# Side-chain replacements in a minibinder against a Bacteroidota DUF4468 protein

The target was a DUF4468 domain-containing protein from Bacteroidota.

Target sequence: MKMKLQLLTIFSMFCLVVSGQDYNLAFRDVTQQLLTIDELDQRYRIQIDETISRFGNNSKESKALFKNMKTADSLNLIQVETIIDRYGWIGADKIGSQANTTLFMVIQHAELPTQIKYLPIMRAAVKEGNAKAGSLALLEDRVALKQGKKQIYGSQVSWNMQTNEKFVAPLEDPDNVDKRRAEAGLPSLQDYLTELDMKWDVEKYKKEMPAIEEAFFKKKNKIN

Starting binder sequence: MEYYFLQDSIHLRQYLSPIKGFPPETVRRMVREKASQLSPEMRRLFRLFLLRLARFLDRKARRARSPREARYYRALRDVAREEARRIGRE

Predicted complex (target, then binder):
């Protein structure tokens, strides 16, 4: 008999250990659902670098990948909205850290009206200990940028798929970003960007920012 | 110009957190068991994930606070690389 299957039927390739994550058995089914959502959210994203490198960003392979990703994002959103409507924003103490992050990630990958709808809900969830401050900072920055404003915390990095250049998207008051990050309970921007294999040079950034603003706001990212 | 928002390392941190602290050989067994349960198509994608995880672990090792921590991240990196190579030979 497959006791593990009945308790932990998780087919996500990104979940190596469920038993090592805190979760409540009363939330087993929704946890399993969220881990399946996480896999689909990431399935196409994990392929982006290789696909662009091999075929170019204008290839049929790249276009199909982004189309599949957008379809997956839409389907995942329907499920996440239903979950949040039924349970509220569920803390990691009930569904584990990976499934908890999935609630945020699907909203982060949604369209602007949805992101605006959930932003106050996520702010409340952070205050209640049910969502991560780092996740909220990503959503705050994404919404600001989509509204034509500069981002607050520097969490959003843009990748120019034509040139392979990566840059911090337009950032408000770069000299004081670490003050704002500290007030929100975040590590320094350099520490954050280190995990993205990037260095933070505020003086270089300030010199480049007029060109960054022009490029970013004149040509919007079509995929997100 | 075409732009995409890049947050790969944030996703990789959430997958590292649950396995952090496990012996590297325990992680290898978990990876092998997961791979054996996946379809050929999903195993190919799992290989891509393991390669990205290995790259992330390599960065963690270079910036580790102690030699012990660096050795641990390198051991996990090696597990991810070796298991990705094993899948790639199929």
């Amino acid at each position: 008999m497959k006791m593990k299957l009945q308790l932990l039927t998780i087919f996500s390739m990104f979940c190596l250990v469920v038993s090592g994550q805190d979760y409540n058995l009363a939330f087993r089914d929704v946890t399993q659902q969220l881990l399946t959502i996480d896999e689909l959210d990431q399935r196409y994203r994990i392929q982006i670098d290789e696909t662009i490198s091999r075929f170019g960003n204008n290839s049929k392979e790249s276009k199909a990948l982004f189309k599949n990703m957008k379809t997956a994002d839409s389907l995942n959103l329907i499920q996440v909205e239903t979950i949040i409507d039924r349970y509220g924003w569920i803390g990691a103490d009930k569904i584990g850290s990976q499934a908890n992050t999935t609630l945020f990630m699907v909203i982060q990958h949604a369209e602007l009206p949805t992101q605006i709808k959930y932003l106050p809900i996520m702010r409340a969830a952070v205050k209640e200990g049910n969502a991560k401050a780092g996740s909220l900072a990503l959503l705050e920055d994404r919404v600001a940028l989509k509204q034509g404003k500069k981002q607050i915390y520097g969490s959003q990095v843009s990748w120019n798929m034509q040139t392979n250049e990566k840059f911090v998207a337009p950032l408000e008051d770069p000299d004081n970003v670490d003050k704002r990050r500290a007030e929100a309970g975040l590590p320094s921007l350099q520490d954050y960007l280190t995990e993205l294999d990037m260095k933070w040079d505020v003086e270089k950034y300030k010199k480049e920012m007029p060109a960054i603003e022009e490029a970013f706001f004149k040509k919007k990212n079509k995929i997100n | 110009m075409e732009y995409y928002f890049l947050q790969d390392s944030i996703h990789l941190r959430q997958y590292l957190s649950p396995i952090k602290g496990f012996p590297p050989e325990t992680v290898r067994r978990m990876v092998r068991e997961k791979a054996s349960q996946l379809s050929p198509e999903m195993r190919r994608l799992f290989r891509l994930f393991l390669l990205r995880l290995a790259r992330f672990l390599d960065r963690k090792a270079r910036r580790a606070r102690s030699p012990r921590e660096a050795r641990y991240y390198r051991a996990l990196r090696d597990v991810a690389r070796e298991e990705a190579r094993r899948i790639g030979r199929e």

All structures and binding effects described here were predicted by computation, not measured in a laboratory.

## p.Gln7Glu and p.His11Trp

Binder Gln7, in a loop, lay against target Leu138 and Gln156, while His11, in the first helix, hydrogen-bonded to target Gln42 and touched Met105. The variant ranked level with the starting design, which remained the current lead. In a shifted pose, Glu7 formed a salt bridge with target Arg142 and Trp11 hydrogen-bonded to target Asp38. Lost contacts at binder positions 2 and 3 may have offset these gains.

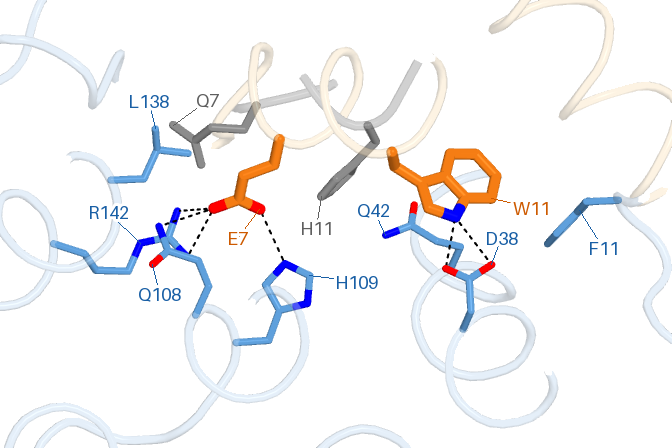
The p.Gln7Glu and p.His11Trp replacements, with old side chains gray, new ones orange, and target residues including Asp38, Gln42 and Arg142 blue. The close-ups each come from a single predicted structure, whose polar contacts are dashed; the text counts only contacts that most of the models share.

## p.His11Trp and p.Met42Lys

The same tryptophan was paired with a replacement of third-helix Met42, which touched target Met13 and Arg43. Predicted binding was essentially unchanged, and neither replacement was kept. The binder moved, Trp11 again bonded to target Asp38, and Lys42 met target Ile10. Position 11 appeared to tolerate a larger ring without obvious benefit.

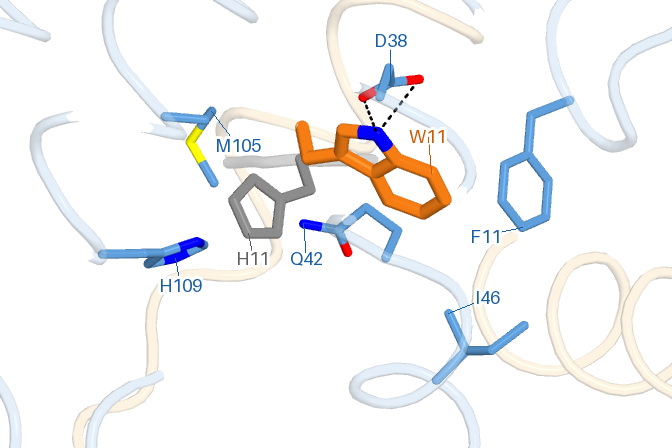
The p.His11Trp replacement near target Phe11, Asp38, Gln42 and Ile46.

## p.Glu2Pro and p.His11Trp

The tryptophan was next combined with a replacement of loop residue Glu2, whose backbone hydrogen-bonded to that of target Met161. This variant ranked lower. In the altered pose, Trp11 still reached target Asp38, but Pro2 only grazed the region around target Met161. Proline stiffens the backbone and lacks an amide hydrogen, making it the likelier cause, since tryptophan had been tolerated before.

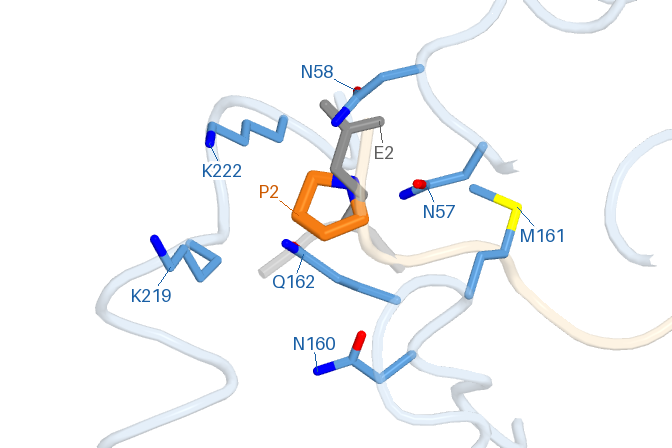
The p.Glu2Pro replacement near target Asn160, Met161 and Gln162.

## p.Tyr15Glu and p.Arg55Tyr

First-helix Tyr15 touched target Phe14 and Gln98 and hydrogen-bonded to Asp38; third-helix Arg55 formed a salt bridge with target Asp197. Replacing both was expected to hurt greatly. The binder shifted, leaving both new residues with only marginal contacts. An acid may have been a poor substitute for a ring lying between hydrophobic Phe14 and acidic Asp38 of the target.

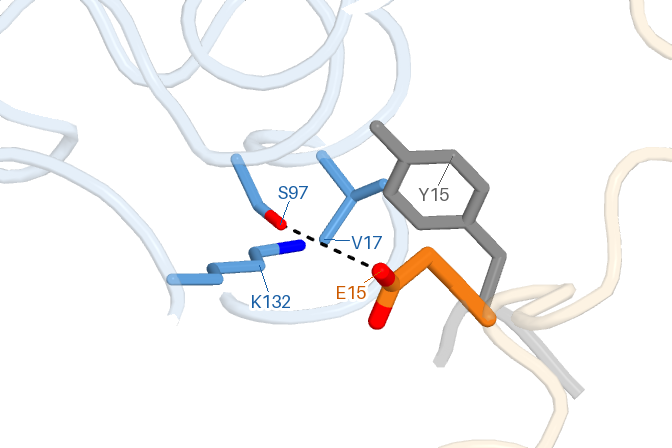
The p.Tyr15Glu replacement near target Val17, Ser97 and Lys132, with the old binder laid onto the new pose.

## p.Tyr4Asn and p.Arg55Asn

Tyr4, in the binder's strand, touched target Ile48, Phe66 and Met161 and paired its backbone with Trp159; Arg55 bridged to target Asp197. The variant was a better predicted binder and became the current lead. Asn4 kept the backbone bond and the Met161 contact, whereas Asn55 had no lasting partner. Binder Leu6 gained contact with target Trp159, and Gln7 with target Arg45. A smaller residue at position 4 may have let the strand settle, although neither replacement was tested alone.

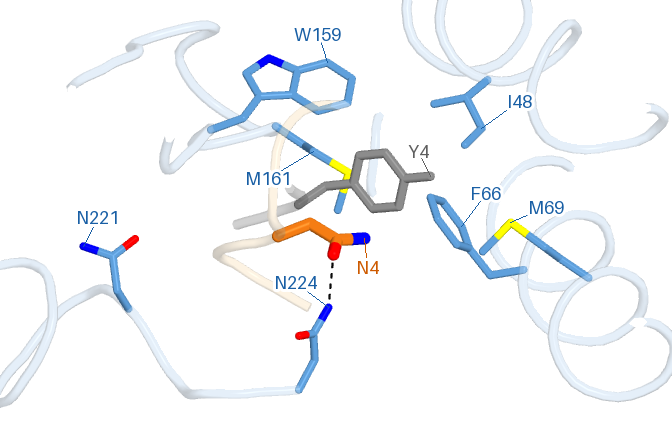
The p.Tyr4Asn replacement near target Ile48, Phe66, Trp159 and Met161.

## p.Tyr3Phe and p.Leu45Phe

In the current lead, strand residue Tyr3 touched target Ser158, Trp159 and Asn221, and third-helix Leu45 touched target Met13, Arg43 and Gln47. The variant ranked far lower. Phe45 kept those partners, but the pose changed: Phe3 lay against target Ile48, Ile52 and Phe66, and Asn4 lost its backbone bond. Without its hydroxyl, the ring at position 3 may have preferred this hydrophobic patch at the expense of strand pairing.

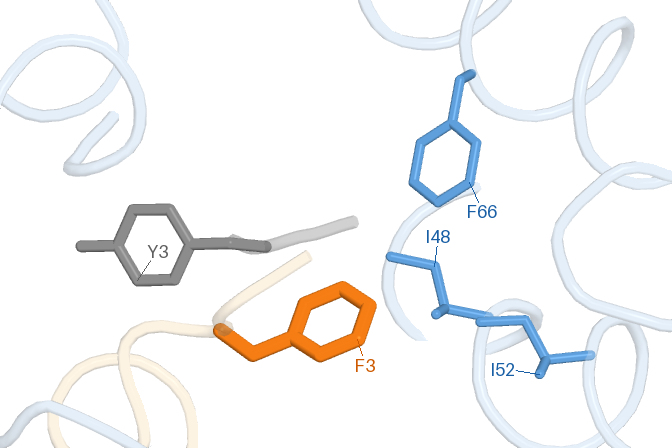
The p.Tyr3Phe replacement near target Ile48, Ile52 and Phe66, with the old binder laid onto the new pose.

## p.Phe5Asp and p.Leu45Met

Strand residue Phe5 sat among target Arg142, Leu145, Gln156 and Phe216, while Leu45 lay against target Met13, Arg43 and Gln47. The result was a much poorer predicted binder. Asp5 formed a salt bridge with Arg142, and Met45 retained only Gln47. As the binder shifted, positions 4 and 6 lost their backbone bonds, suggesting that a charge pair could not replace the ring as an anchor.

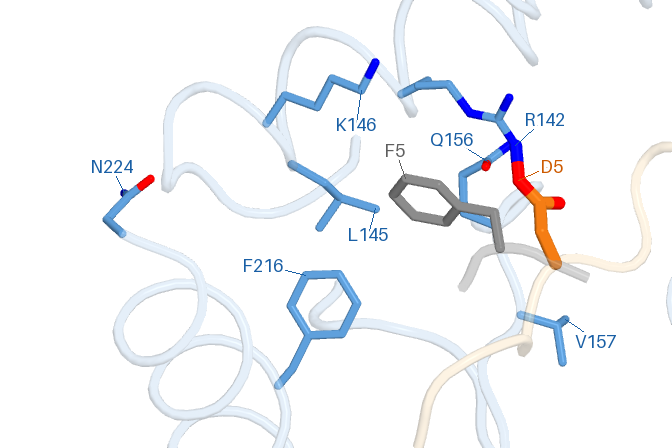
The p.Phe5Asp replacement near target Arg142, Leu145, Gln156 and Phe216.

## p.Glu2Asp and p.Phe5Leu

In the current lead, Glu2 only brushed target Met161 and its neighbors, whereas Phe5 occupied the site beside target Leu145 and Phe216. A large drop in predicted binding followed. Neither new residue held a consistent contact. Because Glu2 had made so little contact, the lost ring was the likelier cause, and hydrophobicity alone seemed insufficient at position 5.

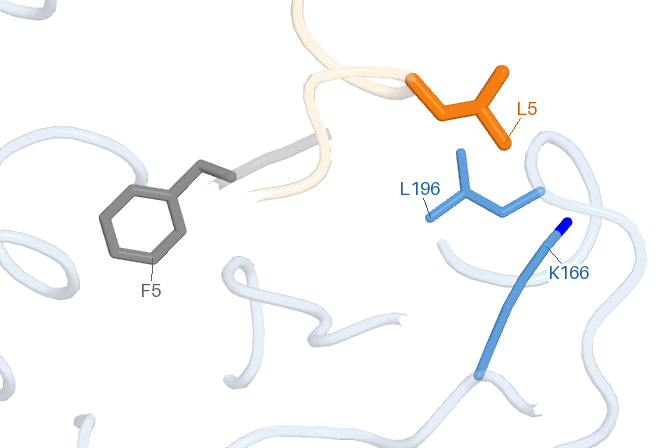
The p.Phe5Leu replacement with target Lys166 and Leu196, the old binder laid onto the new pose.

## p.Phe5Gly and p.Phe46Lys

Phe5 was removed from the same site, together with third-helix Phe46, which touched target Met13. This pair was expected to hurt severely. Lys46 still reached Met13, but in the shifted complex Gly5 had no stable partner and Leu6 lost its backbone bond to target Val157. Glycine offers no side chain and favors flexibility, which probably loosened the strand.

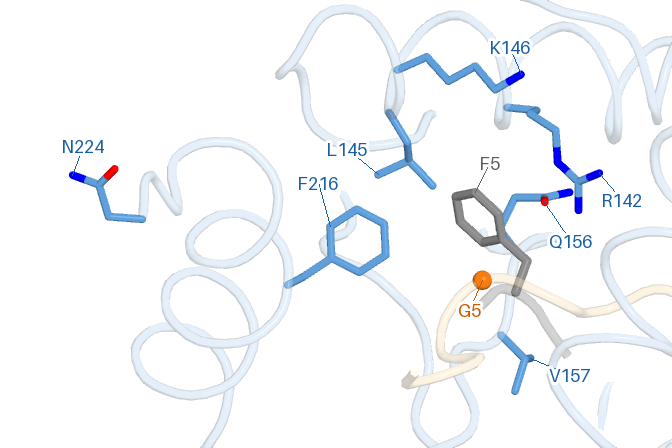
The p.Phe5Gly replacement near target Arg142, Leu145 and Phe216.

## p.Val31Ile and p.Arg59Tyr

Second-helix Val31 touched target Leu16; third-helix Arg59 hydrogen-bonded to the backbone of target Glu195 and lay against Asp197. The variant ranked far below the current lead. Its placement on the target was too uncertain for contacts to explain the result, although tyrosine would remove a positive charge from beside an acidic patch.

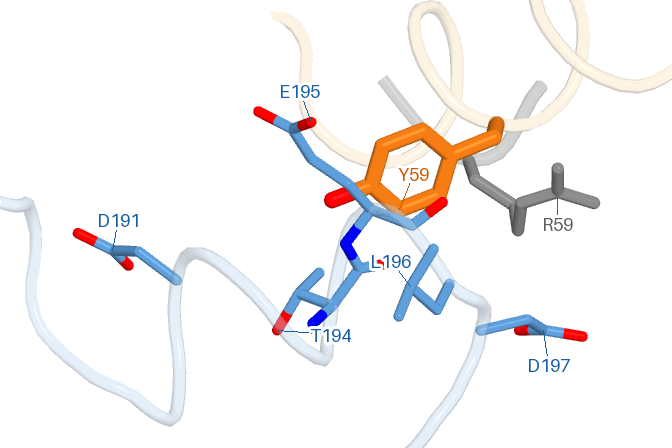
The p.Arg59Tyr replacement near target Asp191, Glu195 and Asp197.

## p.Gln7Asn and p.His11Lys

Binder Gln7 now hydrogen-bonded to the backbone of target Arg45, while His11 touched target Phe14 and Gln42 and bonded to Asp38. These replacements gave a far poorer predicted binder. Asn7 bonded to target His109 instead, and Lys11 formed a salt bridge with Asp38. The accompanying shift drew Phe5 from target Arg142 and Leu145 and broke the Asn4 backbone bond, probably outweighing the new polar contacts.

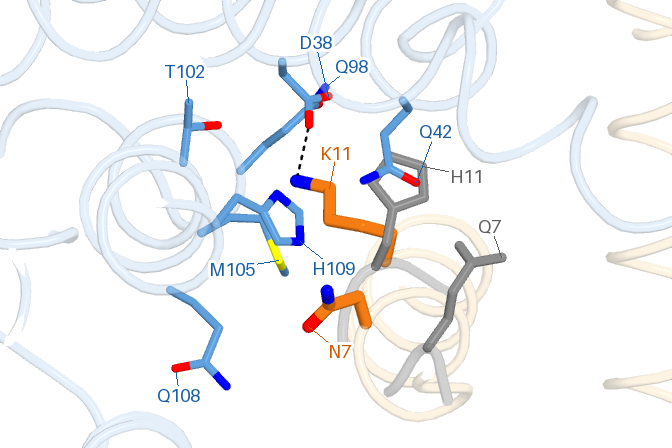
The p.Gln7Asn and p.His11Lys replacements near target Asp38, Gln42, Met105 and His109.

## p.Pro18Leu and p.Leu45Val

First-helix Pro18 touched target Val17, and Leu45 touched target Met13, Arg43 and Gln47. The variant ranked higher and became the current lead. Leu18 met target Leu16, Val45 exchanged Arg43 for Ile46, and binder Phe22 and Met30 gained contact with target Val18. Leucine suits helices better than proline, and the compact valine may have fitted more closely, but their contributions could not be separated.

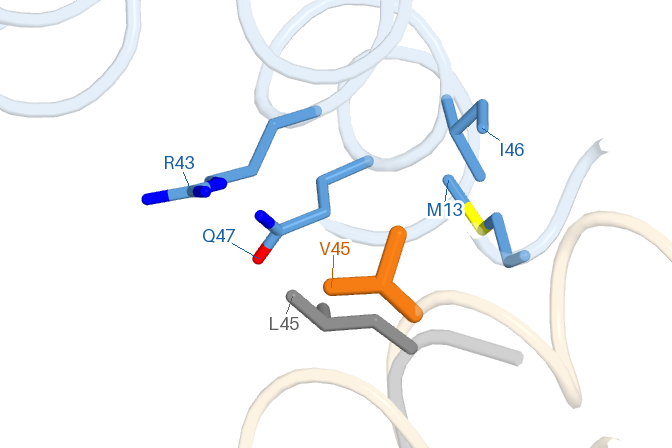
The p.Leu45Val replacement near target Met13, Arg43, Ile46 and Gln47.

## p.Tyr15Gln and p.Phe56Gln

Binder Tyr15 now rested on target Phe14 and Leu16, and third-helix Phe56 on target Glu195. The two glutamines were expected to hurt substantially. Each hydrogen-bonded to the backbone of the residues its predecessor had touched, and Gln15 also reached target Gln98. Such bonds compete with water and apparently did not compensate for the lost aromatic surfaces.

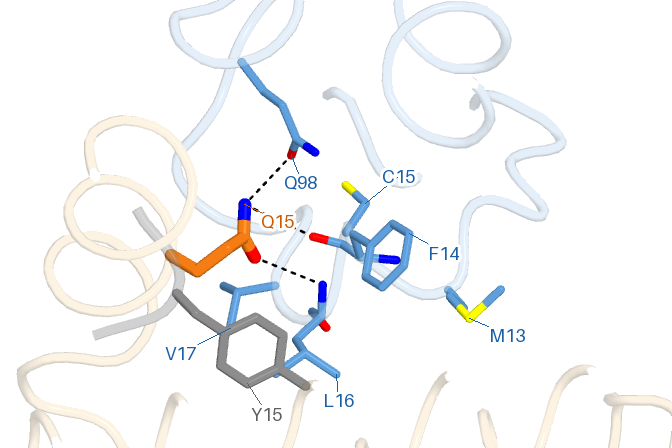
The p.Tyr15Gln replacement near target Phe14, Leu16 and Gln98.

## p.Asn4Gln and p.Leu48Phe

Binder Asn4 paired with target Trp159 and touched Met161, while third-helix Leu48 lay against target Gln47 and Glu50. The variant was a poorer predicted binder. Gln4 preserved the asparagine's contacts, but Phe48 kept only Glu50, and binder Phe22 and Met30 lost target Val18. These small differences did not reveal which replacement was responsible.

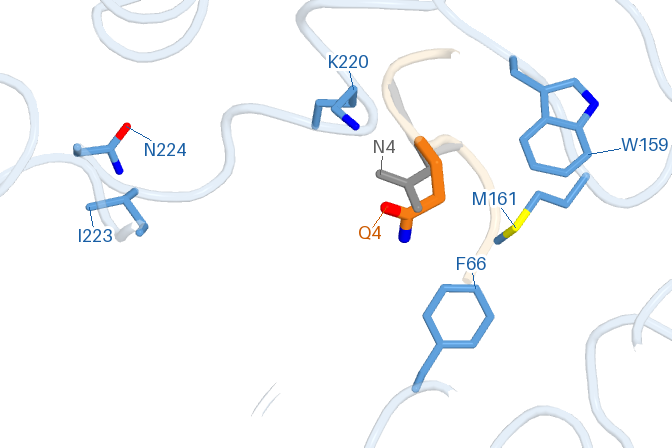
The p.Asn4Gln replacement near target Phe66, Trp159 and Met161.

## p.Asn4Tyr and p.Arg52Leu

Asn4, beside target Trp159 and Met161, was reverted to tyrosine, and third-helix Arg52, which merely grazed target Ile46, became leucine. The variant ranked much lower. Leu52 rested on Ile46 and Tyr4 regained target Ile48 and Phe66, but the binder moved, separating Phe5 from target Leu145 and Gln7 from target Arg45. This was consistent with bulk at position 4 displacing the strand, though Leu52 may have contributed.

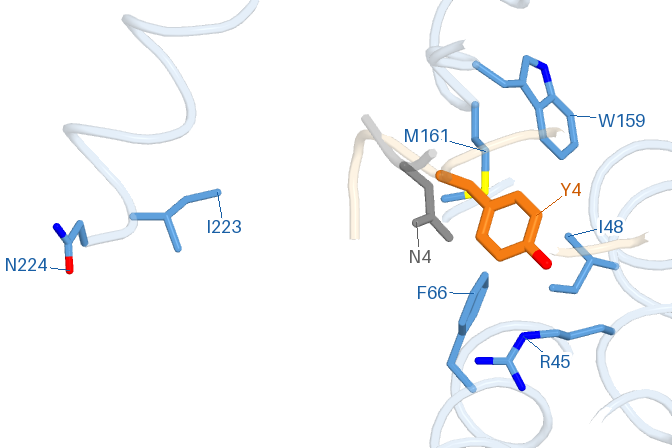
The p.Asn4Tyr replacement near target Ile48, Phe66 and Trp159.

## p.Phe5Gln and p.Ser9Asp

The target site around Phe5 now included Ile223, and binder loop residue Ser9 hydrogen-bonded to target Glu195. Replacing them was expected to hurt badly. In a displaced pose, Gln5 found no regular partner, Asp9 scarcely reached Glu195, and positions 2 and 4 lost their backbone bonds. Charge repulsion at position 9 may have compounded the loss of the ring.

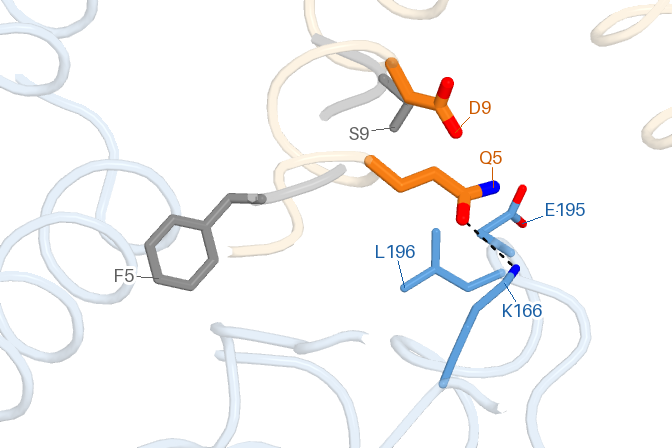
The p.Phe5Gln and p.Ser9Asp replacements with target Lys166, Glu195 and Leu196, the old binder laid onto the new pose.

## p.Asp8Trp and p.Phe49Leu

Binder loop residue Asp8 touched target Leu138, and third-helix Phe49 touched target Phe14 and Ile46. The outcome was a far poorer predicted binder. Leu49 retained both partners, whereas Trp8 lay against Ile46, and positions 2 and 4 lost their backbone bonds. A bulky ring in this loop may have strained the adjoining strand.

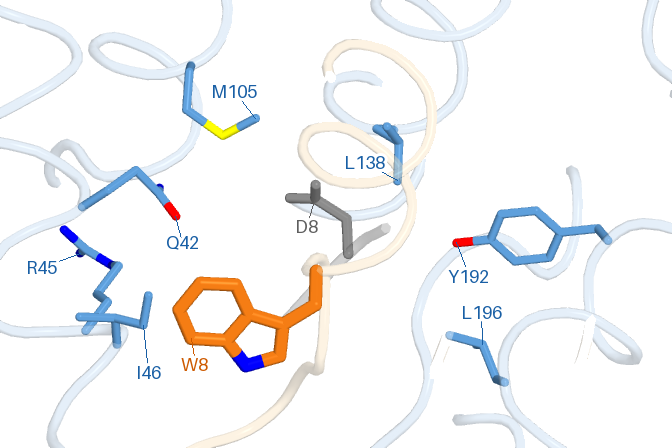
The p.Asp8Trp replacement near target Arg45, Ile46 and Leu138.

## p.His11Trp and p.Tyr15Lys

Binder His11 hydrogen-bonded to target Asp38 and Gln42, while Tyr15 covered target Phe14 and Leu16. The variant ranked below the current lead. Trp11 kept the bond to Asp38 but not that to Gln42; Lys15 formed a salt bridge with Asp38 and retained Phe14 but lost Leu16. As tryptophan had been tolerated in the starting design, the missing tyrosine ring was a plausible cause.

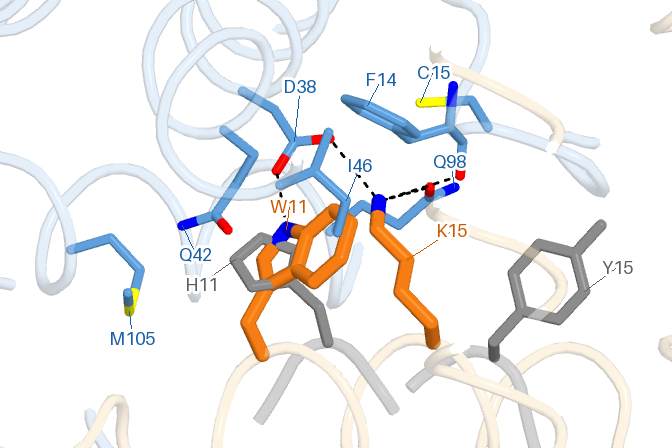
The p.His11Trp and p.Tyr15Lys replacements near target Phe14, Asp38, Gln42 and Gln98.

## The design with p.Tyr4Asn, p.Pro18Leu, p.Leu45Val and p.Arg55Asn

The best design carried these four replacements. It ranked far higher than the starting design, and its interface was predicted with confidence.

Final binder sequence: MEYNFLQDSIHLRQYLSLIKGFPPETVRRMVREKASQLSPEMRRVFRLFLLRLANFLDRKARRARSPREARYYRALRDVAREEARRIGRE

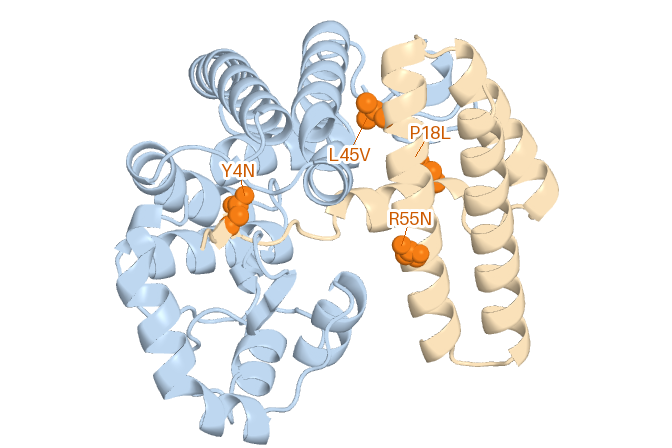
The whole final complex, with the target pale blue, the binder pale orange, and side chains differing from the start as orange spheres.

Because replacements were made in pairs, preferences at single positions remained inferences. The predictions favored a binder strand whose positions 2, 4 and 6 made backbone bonds to target Met161, Trp159 and Val157. Phe5 appeared to anchor it against target Arg142, Leu145 and Phe216, and every variant lacking this ring ranked far lower. Nearby, the favored residues were Tyr3, a compact Asn4, and Gln7 reaching the backbone of target Arg45.

The target's hydrophobic stretch from Met13 to Val18, together with Ile46, was best matched by binder Tyr15, Leu18, Val45 and Phe49. At its acidic surfaces, the predictions favored a hydrogen-bonding ring at position 11 beside target Asp38, and retention of binder Ser9 and Arg59 near target Glu195. They disfavored variants with proline at position 2, bulk at positions 4 or 8, or non-aromatic polar residues at position 15. New salt bridges did not appear to make up for lost aromatic contacts or disrupted strand pairing.